# A nanobody against a putative quinol monooxygenase from Phaeobacter

A phenylalanine on a strand near the target's C-terminus is the landmark of this site, with helices and several glutamates nearby. The target is a putative quinol monooxygenase from Phaeobacter, and the binder is a nanobody. All structures and effects here were computed, with outcomes drawn from comparisons of modelled interfaces rather than from measurement.

Target sequence: MQEAIIVTIKPIRETREAIISMLKEMIRKTQDFPGCLTARFLDSQDRKELVIFQVWDSSEALEAYLTWRAERGDFMQINDYIEEEQVFRTYSVLV

Starting nanobody: QVQLQESGGGLVQPGGSLRLSCAASGTIQNLLLMGWYRQAPGKERELVASIFNSGNTKYAESVEGRFTISRDNVKNTLYLQMNSLKPEDTAMYYCRDILSNSWGQGTQVTVSS

Co-folded model of the target and the binder:
């Protein structure tokens, strides 16, 4: 079944543009990862929250992607640019 | 930050069974991909089993068919059921939250006659 993930990020104000540039590059590569159906990078209206929204063709594909990012150290690299730990939530796609 | 605490290790005879537990607390909504690792004396730490929050599991070839990873999302606890234990399974066993690279302190498993 298709699986979605939402990642919520609270960027440090002083380095907000740096993390946005970094994440844009990462998300563009995510869009080409096997099993990725969509990947979007979103900004909140008050500019205090960034959201990554992705849909995958299976939970196995999402797991492979997250494993690949973790092995690269990408989640740890982001920690220097955020006010608090990223929040990950996964969902089964119903429609 | 997630905090992880292992328990359930001990001394068992070959062919015996143990069940390891890893209690998670703190920032638990990010526990998407969890694993059990082990490290024998003089060896590198190796993945034993992993579980994704969808329920998908993976096992090292050396333990497949003998070990079972599972999780209880109500208790926020990760388990490793270890059956048909061999002397080669003797190691310190660690629980890990893979995405945050957070580790527990470990629990010793010793398989000896």
């Amino acid at each position: 079944m298709q699986e979605a993930i939402i990642v919520t990020i609270k960027p440090i104000r002083e380095t907000r543009e740096a993390i946005i540039s970094m994440l844009k590059e990462m998300i563009r590569k995510t869009q080409d990862f096997p099993g990725c159906l969509t990947a979007r990078f979103l900004d909140s209206q008050d500019r205090k929250e960034l959201v990554i929204f992705q849909v995958w063709d299976s939970s196995e594909a999402l797991e492979a992607y997250l494993t690949w990012r973790a092995e690269r150290g990408d989640f740890m690299q982001i920690n220097d640019y955020i006010e608090e730990e990223q929040v990950f939530r996964t969902y089964s796609v119903l429609v | 930050q997630v905090q992880l605490q292992e328990s359930g290790g001990g001394l068992v005879q070959p062919g015996g069974s143990l069940r390891l537990s890893c209690a998670a607390s703190g920032t638990i909504q990010n526990l998407l991909l969890m694993g059990w690792y082990r490290q024998a004396p003089g060896k590198e730490r190796e993945l034993v089993a992993s579980i994704f929050n969808s329920g998908n599991t993976k096992y090292a070839e050396s333990v497949e068919g003998r070990f079972t990873i599972s999780r209880d999302n109500v208790k926020n606890t990760l388990y490793l059921q270890m059956n048909s234990l061999k002397p080669e399974d003797t190691a310190m066993y660690y629980c890990r939250d893979i995405l945050s690279n957070s580790w527990g302190q470990g629990t010793q498993v010793t398989v000896s006659s």

Numbering runs sequentially along each chain and follows no antibody scheme. At the start, the binder's CDR1 loop lay along the target strand around Phe88, CDR2 faced the helix carrying target Glu63, and CDR3 reached target Leu66 and Phe75. Each design made replacements in the current lead, initially the starting nanobody, and was compared with it. Replaced residues always belong to the binder.

## Serine in place of Gln29, aspartate in place of Asn30

In CDR1, Gln29 only grazed target Val87 and Phe88. Asn30 rested on both and hydrogen-bonded to the backbone of target Gln86 and Phe88. The predicted effect of the replacements was favorable for binding, and this design became the current lead.

The binder settled into a different position. Ser29 lay against Val87 and hydrogen-bonded to the Phe88 backbone. Asp30 paired backbones with Phe88, formed a salt bridge with target Arg89 and bonded to the backbone of target Thr90. Together they probably fitted the strand's exposed polar groups better.

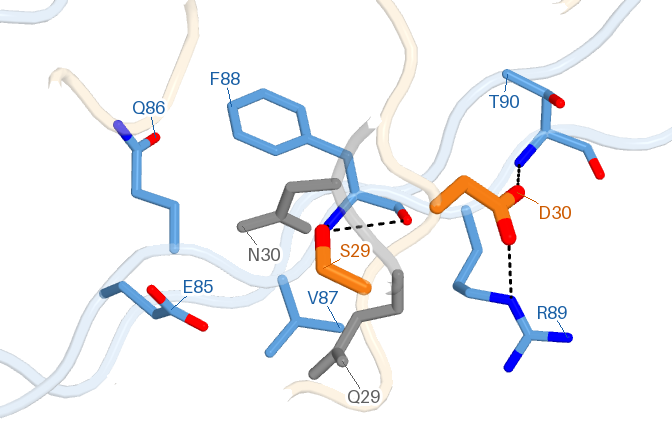
Serine in place of Gln29 and aspartate in place of Asn30 beside target Gln86 to Thr90, with old side chains gray, new ones orange and target residues blue. In every panel, a dashed line is a polar contact in that particular model; the discussion ignores those that don't recur across predictions.

## Alanine in place of Ser29, isoleucine in place of Asn101

Ser29 touched target Val87 and bonded to the Phe88 backbone, while Asn101 in CDR3 leaned on target Met76. The modelled binding outlook was strongly negative.

Ile101 added contact with target Asn79. Ala29 still touched Val87 but had no hydroxyl for the hydrogen bond, and binder Val2 and Thr27 let go of target Glu85. A less secure CDR1 may explain the decline.

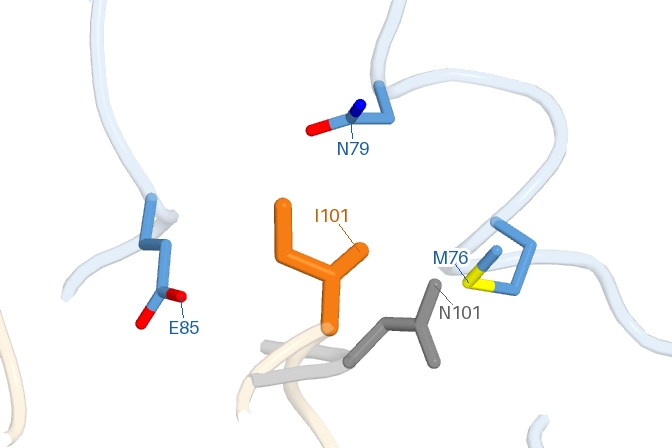
Isoleucine in place of Asn101, with target Met76, Asn79 and Glu85.

## Lysine in place of Ser29, tyrosine in place of Leu99

Ser29 held the target strand, and Leu99 in CDR3 sat among target Leu66, Phe75 and Phe88. The computed verdict was that the pair was severely destabilizing for binding.

Tyr99 kept those hydrophobic neighbors, reached target Ala70 and bonded to the Leu66 backbone. Lys29 found no lasting partner, and binder Asp30 lost its backbone pairing with Phe88. Either larger side chain could have unsettled the fit.

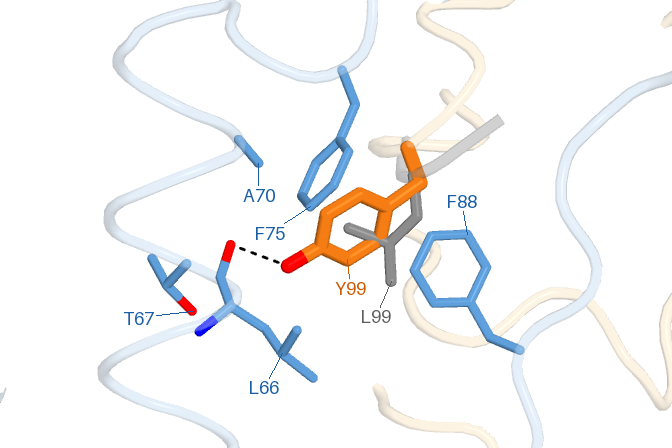
Tyrosine in place of Leu99, with target Leu66, Ala70, Phe75 and Phe88.

## Aspartate in place of both Ser54 and Asn56

Both CDR2 residues hydrogen-bonded to target Glu63. In the model, this mutant looked like a long step backward.

Asp54 merely brushed target Thr90, and Asp56 ended up near target Glu3, a like charge. The binder moved, gaining a salt bridge from its Arg96 to target Glu71 but losing contacts with target Glu85 and Val87. Repulsion from this acidic part of the target was a plausible cause.

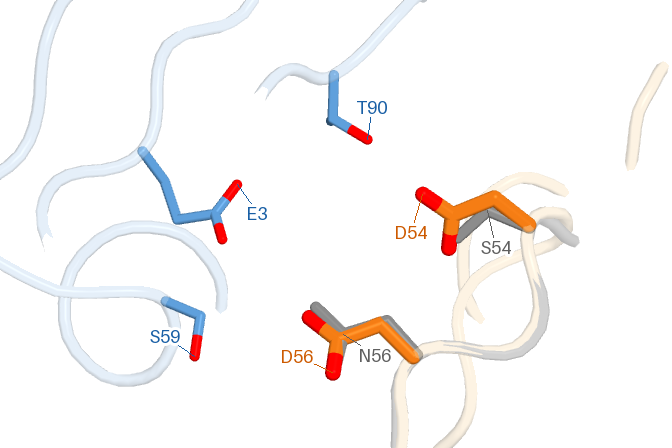
Aspartate in place of Ser54 and Asn56 near target Glu3, Ser59 and Thr90, with the old binder laid onto the new pose.

## Glutamine in place of Ser29, aspartate in place of Asn101

Ser29 engaged target Val87 and Phe88, and Asn101 touched target Met76. Under these replacements, predicted affinity moved downward.

Asp101 kept the Met76 contact. Gln29 only skimmed the strand, and binder Thr27 and Ile28 lost their partners there, although Ser100 and Ser102 reached target Glu85. Glutamine was perhaps too long to reproduce serine's close hydrogen bond.

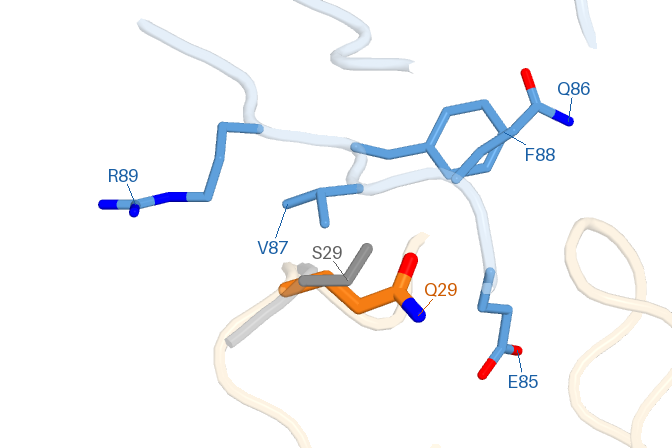
Glutamine in place of Ser29, with target Glu85 to Arg89.

## Isoleucine in place of Leu32, aspartate in place of Asn101

Leu32 in CDR1 lay against target Phe88 and Thr90, and Asn101 against target Met76. The binder's predicted hold on the target became tighter, making this design the current lead.

Both new residues touched the same partners as before, so the contacts did not explain the gain. Asp101 had also appeared in the previous design, which suggested that Gln29 was the liability there.

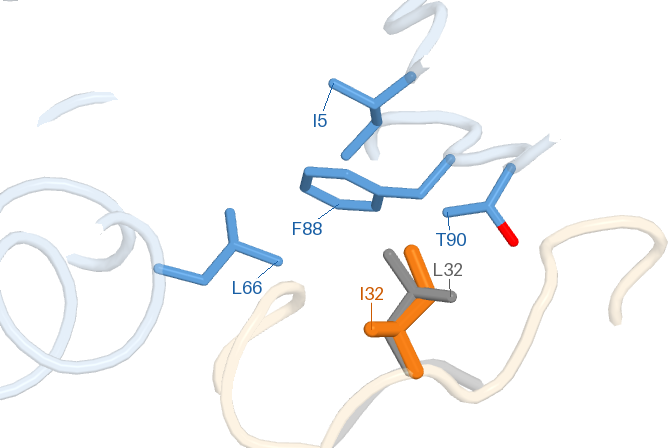
Isoleucine in place of Leu32, with target Ile5, Leu66, Phe88 and Thr90.

## Threonine in place of Ile28, histidine in place of Ser100

Ile28 rested on target Val87, while Ser100 made only a backbone hydrogen bond to target Asn79. The computed effect on binding was favorable, and the design took over as the current lead.

Thr28 made little contact. His100 kept the Asn79 bond, lay against target Glu85 and Phe88, and hydrogen-bonded to the target Gln86 backbone. A ring able both to pack and to hydrogen-bond plausibly suited this mixed surface, though histidine was not tested alone.

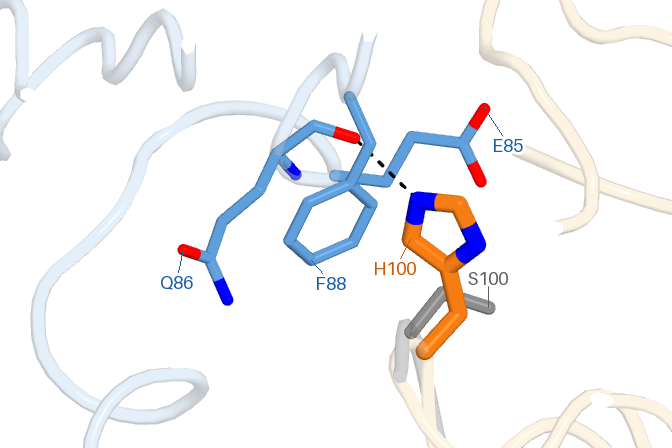
Histidine in place of Ser100, with target Glu85, Gln86 and Phe88.

## Leucine in place of Asp30, isoleucine in place of Leu99

Asp30 made polar contacts with target Phe88, Arg89 and Thr90, and Leu99 touched target Leu66, Phe75 and Phe88. The predicted outlook for binding was negative.

Leu30 preserved the backbone pairing but gave up the Arg89 salt bridge and the Thr90 hydrogen bonds. Ile99, which branches closer to the backbone, no longer reached Leu66. Either loss could have mattered.

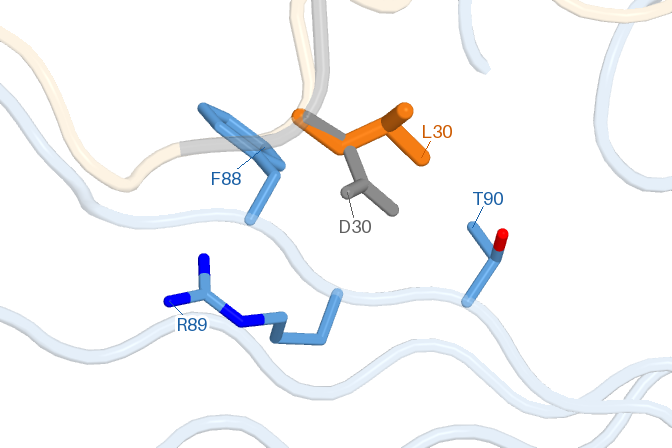
Leucine in place of Asp30, with target Phe88, Arg89 and Thr90.

## Glutamate in place of Ser29, tyrosine in place of Lys58

Ser29 bonded to the target strand, and Lys58 in CDR2 formed a salt bridge with target Glu71. The model judged the pair strongly destabilizing for binding.

Neither new residue kept a steady contact. Binder Asp30 lost its backbone pairing, and Val2 and Thr27 released target Glu85. Weakening the attachment to both strand and helix probably accounted for the size of the drop.

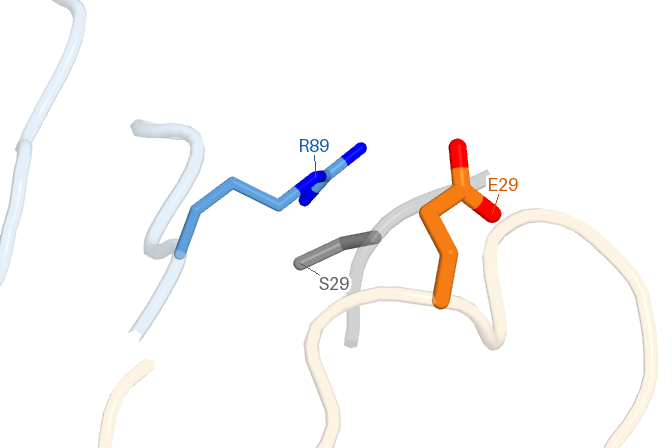
Glutamate in place of Ser29 near target Arg89, with the old binder laid onto the new pose.

## Glutamine in place of Ser29, glycine in place of Asp30

These neighbors together gripped the target strand from Val87 to Thr90. As modelled, the mutant looked like a step backward.

Gln29 hydrogen-bonded to target Arg89, but Gly30 scarcely met Phe88, and the binder's bonds to target Glu85 disappeared. Glycine offered no side chain and may also have made the loop too flexible.

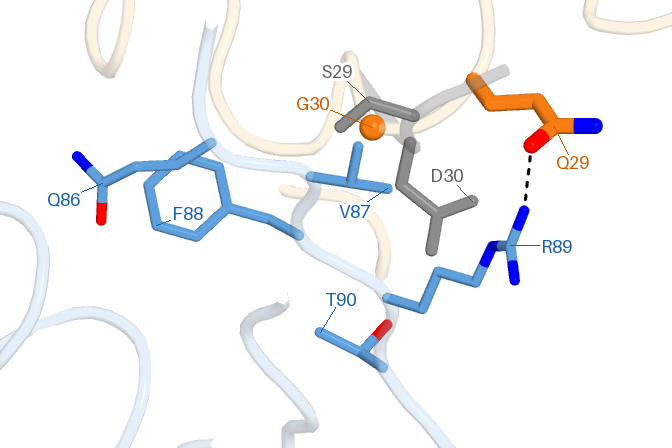
Glutamine in place of Ser29 and glycine in place of Asp30, with target Gln86 to Thr90.

## Serine in place of Phe52, glutamate in place of Asp101

Phe52 in CDR2 covered target Glu63 and Leu66, and Asp101 touched target Met76. Predicted affinity hardly moved, and the current lead stayed.

Ser52 hydrogen-bonded to Glu63, while Glu101 touched both Met76 and target Phe75. Binder Ile32 and Leu33 picked up Leu66, perhaps compensating for the missing ring.

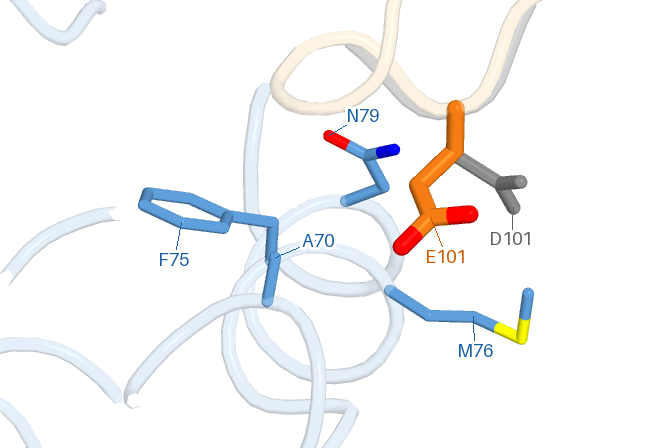
Glutamate in place of Asp101, with target Ala70, Phe75, Met76 and Asn79.

## Leucine in place of Asp30, tyrosine in place of Leu99

Asp30 bonded along target Phe88 to Thr90, and Leu99 occupied the patch of target Leu66, Phe75 and Phe88. The computed hold on the target was far looser.

Leu30 again lacked aspartate's polar side-chain contacts. Tyr99 extended to target Arg69 and Ala70 and gained hydrogen bonds to the helix backbone. Leu30 had cost less alongside Ile99, so tyrosine seemed a poorer fit despite its wider reach.

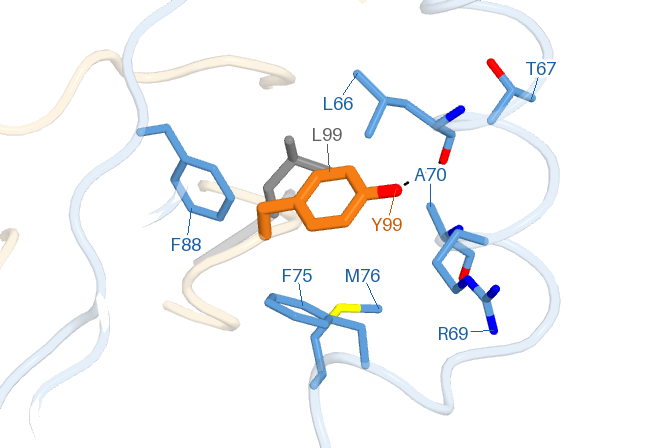
Tyrosine in place of Leu99, with target Leu66, Arg69, Ala70, Phe75 and Phe88.

## Valine in place of Asp30, tryptophan in place of Asp101

Asp30 engaged target Phe88, Arg89 and Thr90, while Asp101 touched only target Met76. The predicted effect was highly unfavorable for binding.

Val30 made no persistent contact, and Trp101, for all its bulk, found nothing beyond Met76. The loss of position 30's attachment to the strand was the likelier cause.

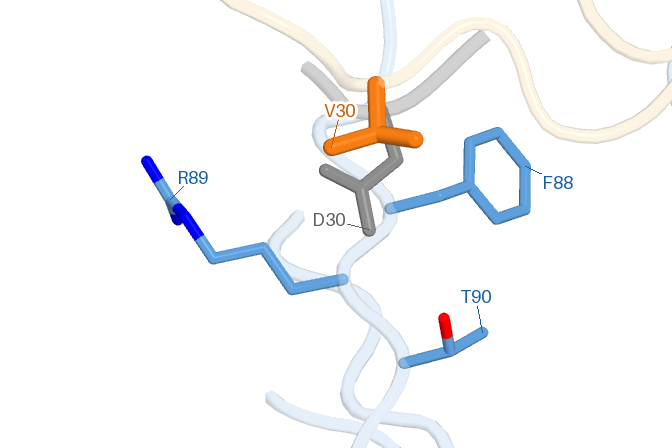
Valine in place of Asp30, with target Phe88, Arg89 and Thr90.

## Valine in place of Thr28, tyrosine in place of Ser54

Thr28 lightly touched target Val87 and Arg89, and Ser54 hydrogen-bonded to target Glu63. The modelled binding outlook was neutral, leaving the current lead in place.

Val28 settled against Val87. Tyr54 traded the Glu63 bond for one to target Glu3 and spread across target Ser59, Leu62, Glu63 and Thr90. The added contact brought no evident benefit.

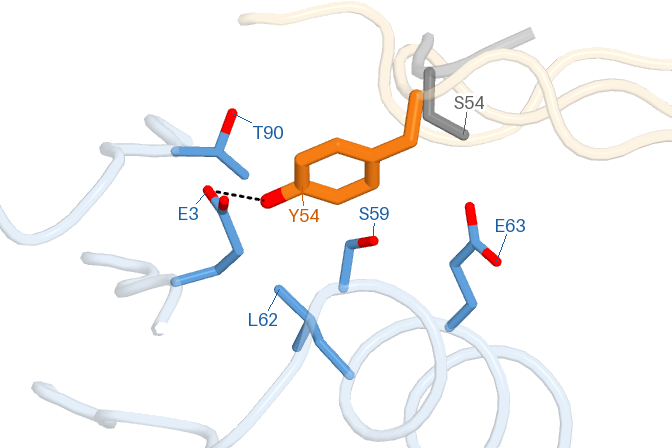
Tyrosine in place of Ser54, with target Glu3, Ser59, Leu62, Glu63 and Thr90.

## Leucine in place of Gly26, phenylalanine in place of Leu99

Gly26 in CDR1 just brushed target Glu85, and Leu99 nestled among target Leu66, Phe75 and Phe88. The prediction was that these replacements destabilized binding.

Leu26 found no partner, and binder Thr27 lost its bond to Glu85. Phe99 added target Thr67 and Ala70, while binder Phe52 lost Leu66. The ring may have crowded the patch, or the loop may have needed glycine's flexibility.

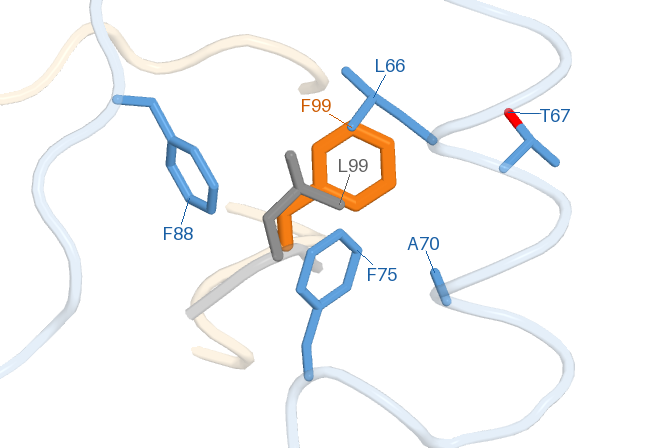
Phenylalanine in place of Leu99, with target Leu66, Thr67, Ala70, Phe75 and Phe88.

## Tyrosine in place of Ser29, glutamine in place of Asp30

Both old residues bonded to the backbone of target Phe88, and Asp30 also held Arg89 and Thr90. This mutant looked like a setback in the model.

Tyr29 touched target Val87 and hydrogen-bonded to Glu85, which binder Val2 and Thr27 released. Gln30 barely reached Phe88. The bulky tyrosine may have kept the loop from lying close to the strand.

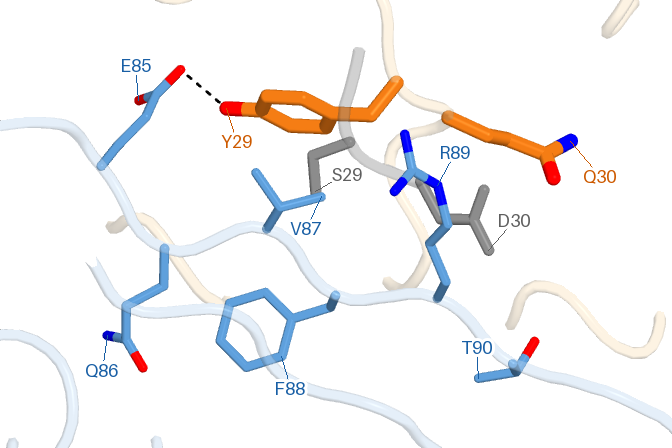
Tyrosine in place of Ser29 and glutamine in place of Asp30, with target Glu85 to Thr90.

## Glutamine in place of Asp30, leucine in place of Ile32

Asp30 bonded along target Phe88 to Thr90, and Ile32 lay against Phe88 and Thr90. Under these replacements, expected affinity stayed about level, and the current lead was kept.

Leu32 made the same contacts as isoleucine. With Ser29 present, Gln30 kept the backbone pairing and the Thr90 hydrogen bonds, though not the Arg89 salt bridge. Hydrogen bonding therefore seemed more important here than charge.

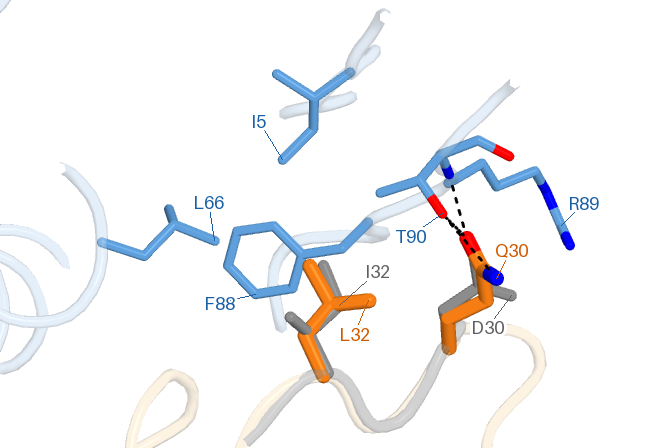
Glutamine in place of Asp30 and leucine in place of Ile32, with target Phe88, Arg89 and Thr90.

## Tyrosine in place of Phe52, glutamate in place of Ser54

Phe52 lay over target Glu63 and Leu66, and Ser54 bonded to Glu63. The predicted hold was neither tighter nor looser, so the current lead remained.

Tyr52 left Leu66 and hydrogen-bonded to target Glu3, while binder Lys58 formed a salt bridge with Glu63. Glu54 had no stable partner. An acid was thus tolerated at 54, hinting that Asp56 had been the greater problem earlier.

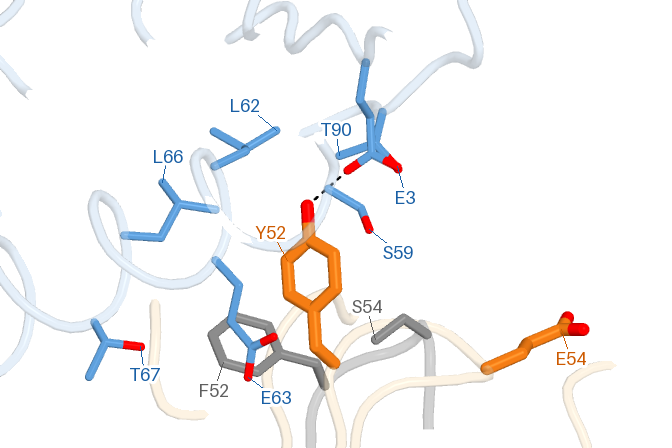
Tyrosine in place of Phe52 and glutamate in place of Ser54, with target Glu3, Ser59, Glu63 and Leu66.

## Asparagine in place of Leu99, arginine in place of His100

Leu99 touched target Leu66, Phe75 and Phe88, and His100 engaged target Asn79, Glu85, Gln86 and Phe88. The computed effect was unfavorable for binding.

Arg100 retained histidine's partners and added a salt bridge with Glu85. Asn99 kept leucine's neighbors and bonded to the Leu66 backbone. Placing a polar amide in a hydrophobic patch probably cost more than these bonds returned.

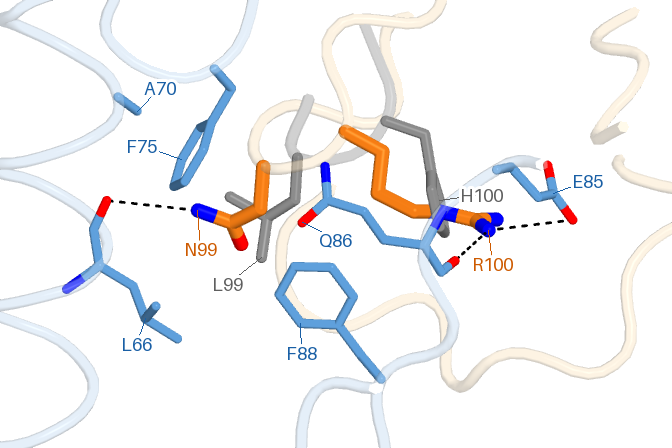
Asparagine in place of Leu99 and arginine in place of His100, with target Leu66, Phe75, Glu85, Gln86 and Phe88.

## The resulting nanobody

The best design was the one that introduced Thr28 and His100, carrying forward Ser29, Asp30, Ile32 and Asp101. It was predicted to bind far better than the starting nanobody, and its interface was modelled with confidence.

Final sequence: QVQLQESGGGLVQPGGSLRLSCAASGTTSDLILMGWYRQAPGKERELVASIFNSGNTKYAESVEGRFTISRDNVKNTLYLQMNSLKPEDTAMYYCRDILHDSWGQGTQVTVSS

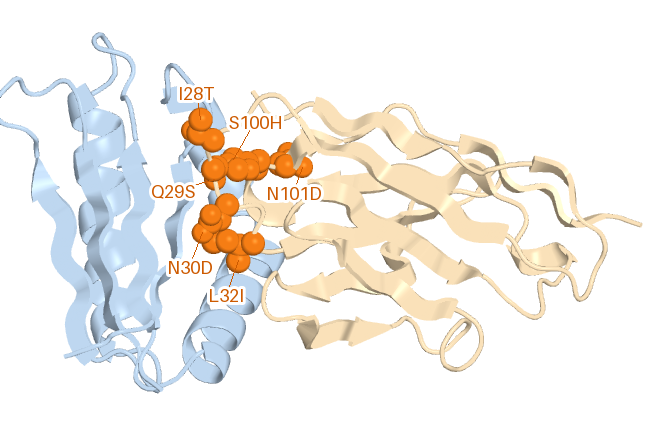
The final complex, with the target pale blue, the binder pale orange and side chains that differ from the start as orange spheres.

## What the predictions favor

Replacements came in pairs, so preferences at single positions are inferences. The predictions favored a CDR1 lying close along target Val87 to Thr90, with serine at binder position 29, a hydrogen-bonding side chain at 30 (aspartate, or glutamine beside Ser29) and an aliphatic one at 32. Every design that replaced Ser29 or put a nonpolar residue at 30 fared worse.

In CDR3, the models preferred leucine at 99, among target Leu66, Phe75 and Phe88, over the aromatic, β-branched and polar alternatives tried. Histidine at 100 suited the surface around target Glu85 and Phe88, and either acid was acceptable at 101.

CDR2 was more forgiving at 52 and 54, but the predictions supported keeping a neutral hydrogen-bonding residue at 56 for target Glu63 and a positive charge at 58 for Glu71. They argued against clustering acids opposite these glutamates, and against adding bulk merely to touch more of the target.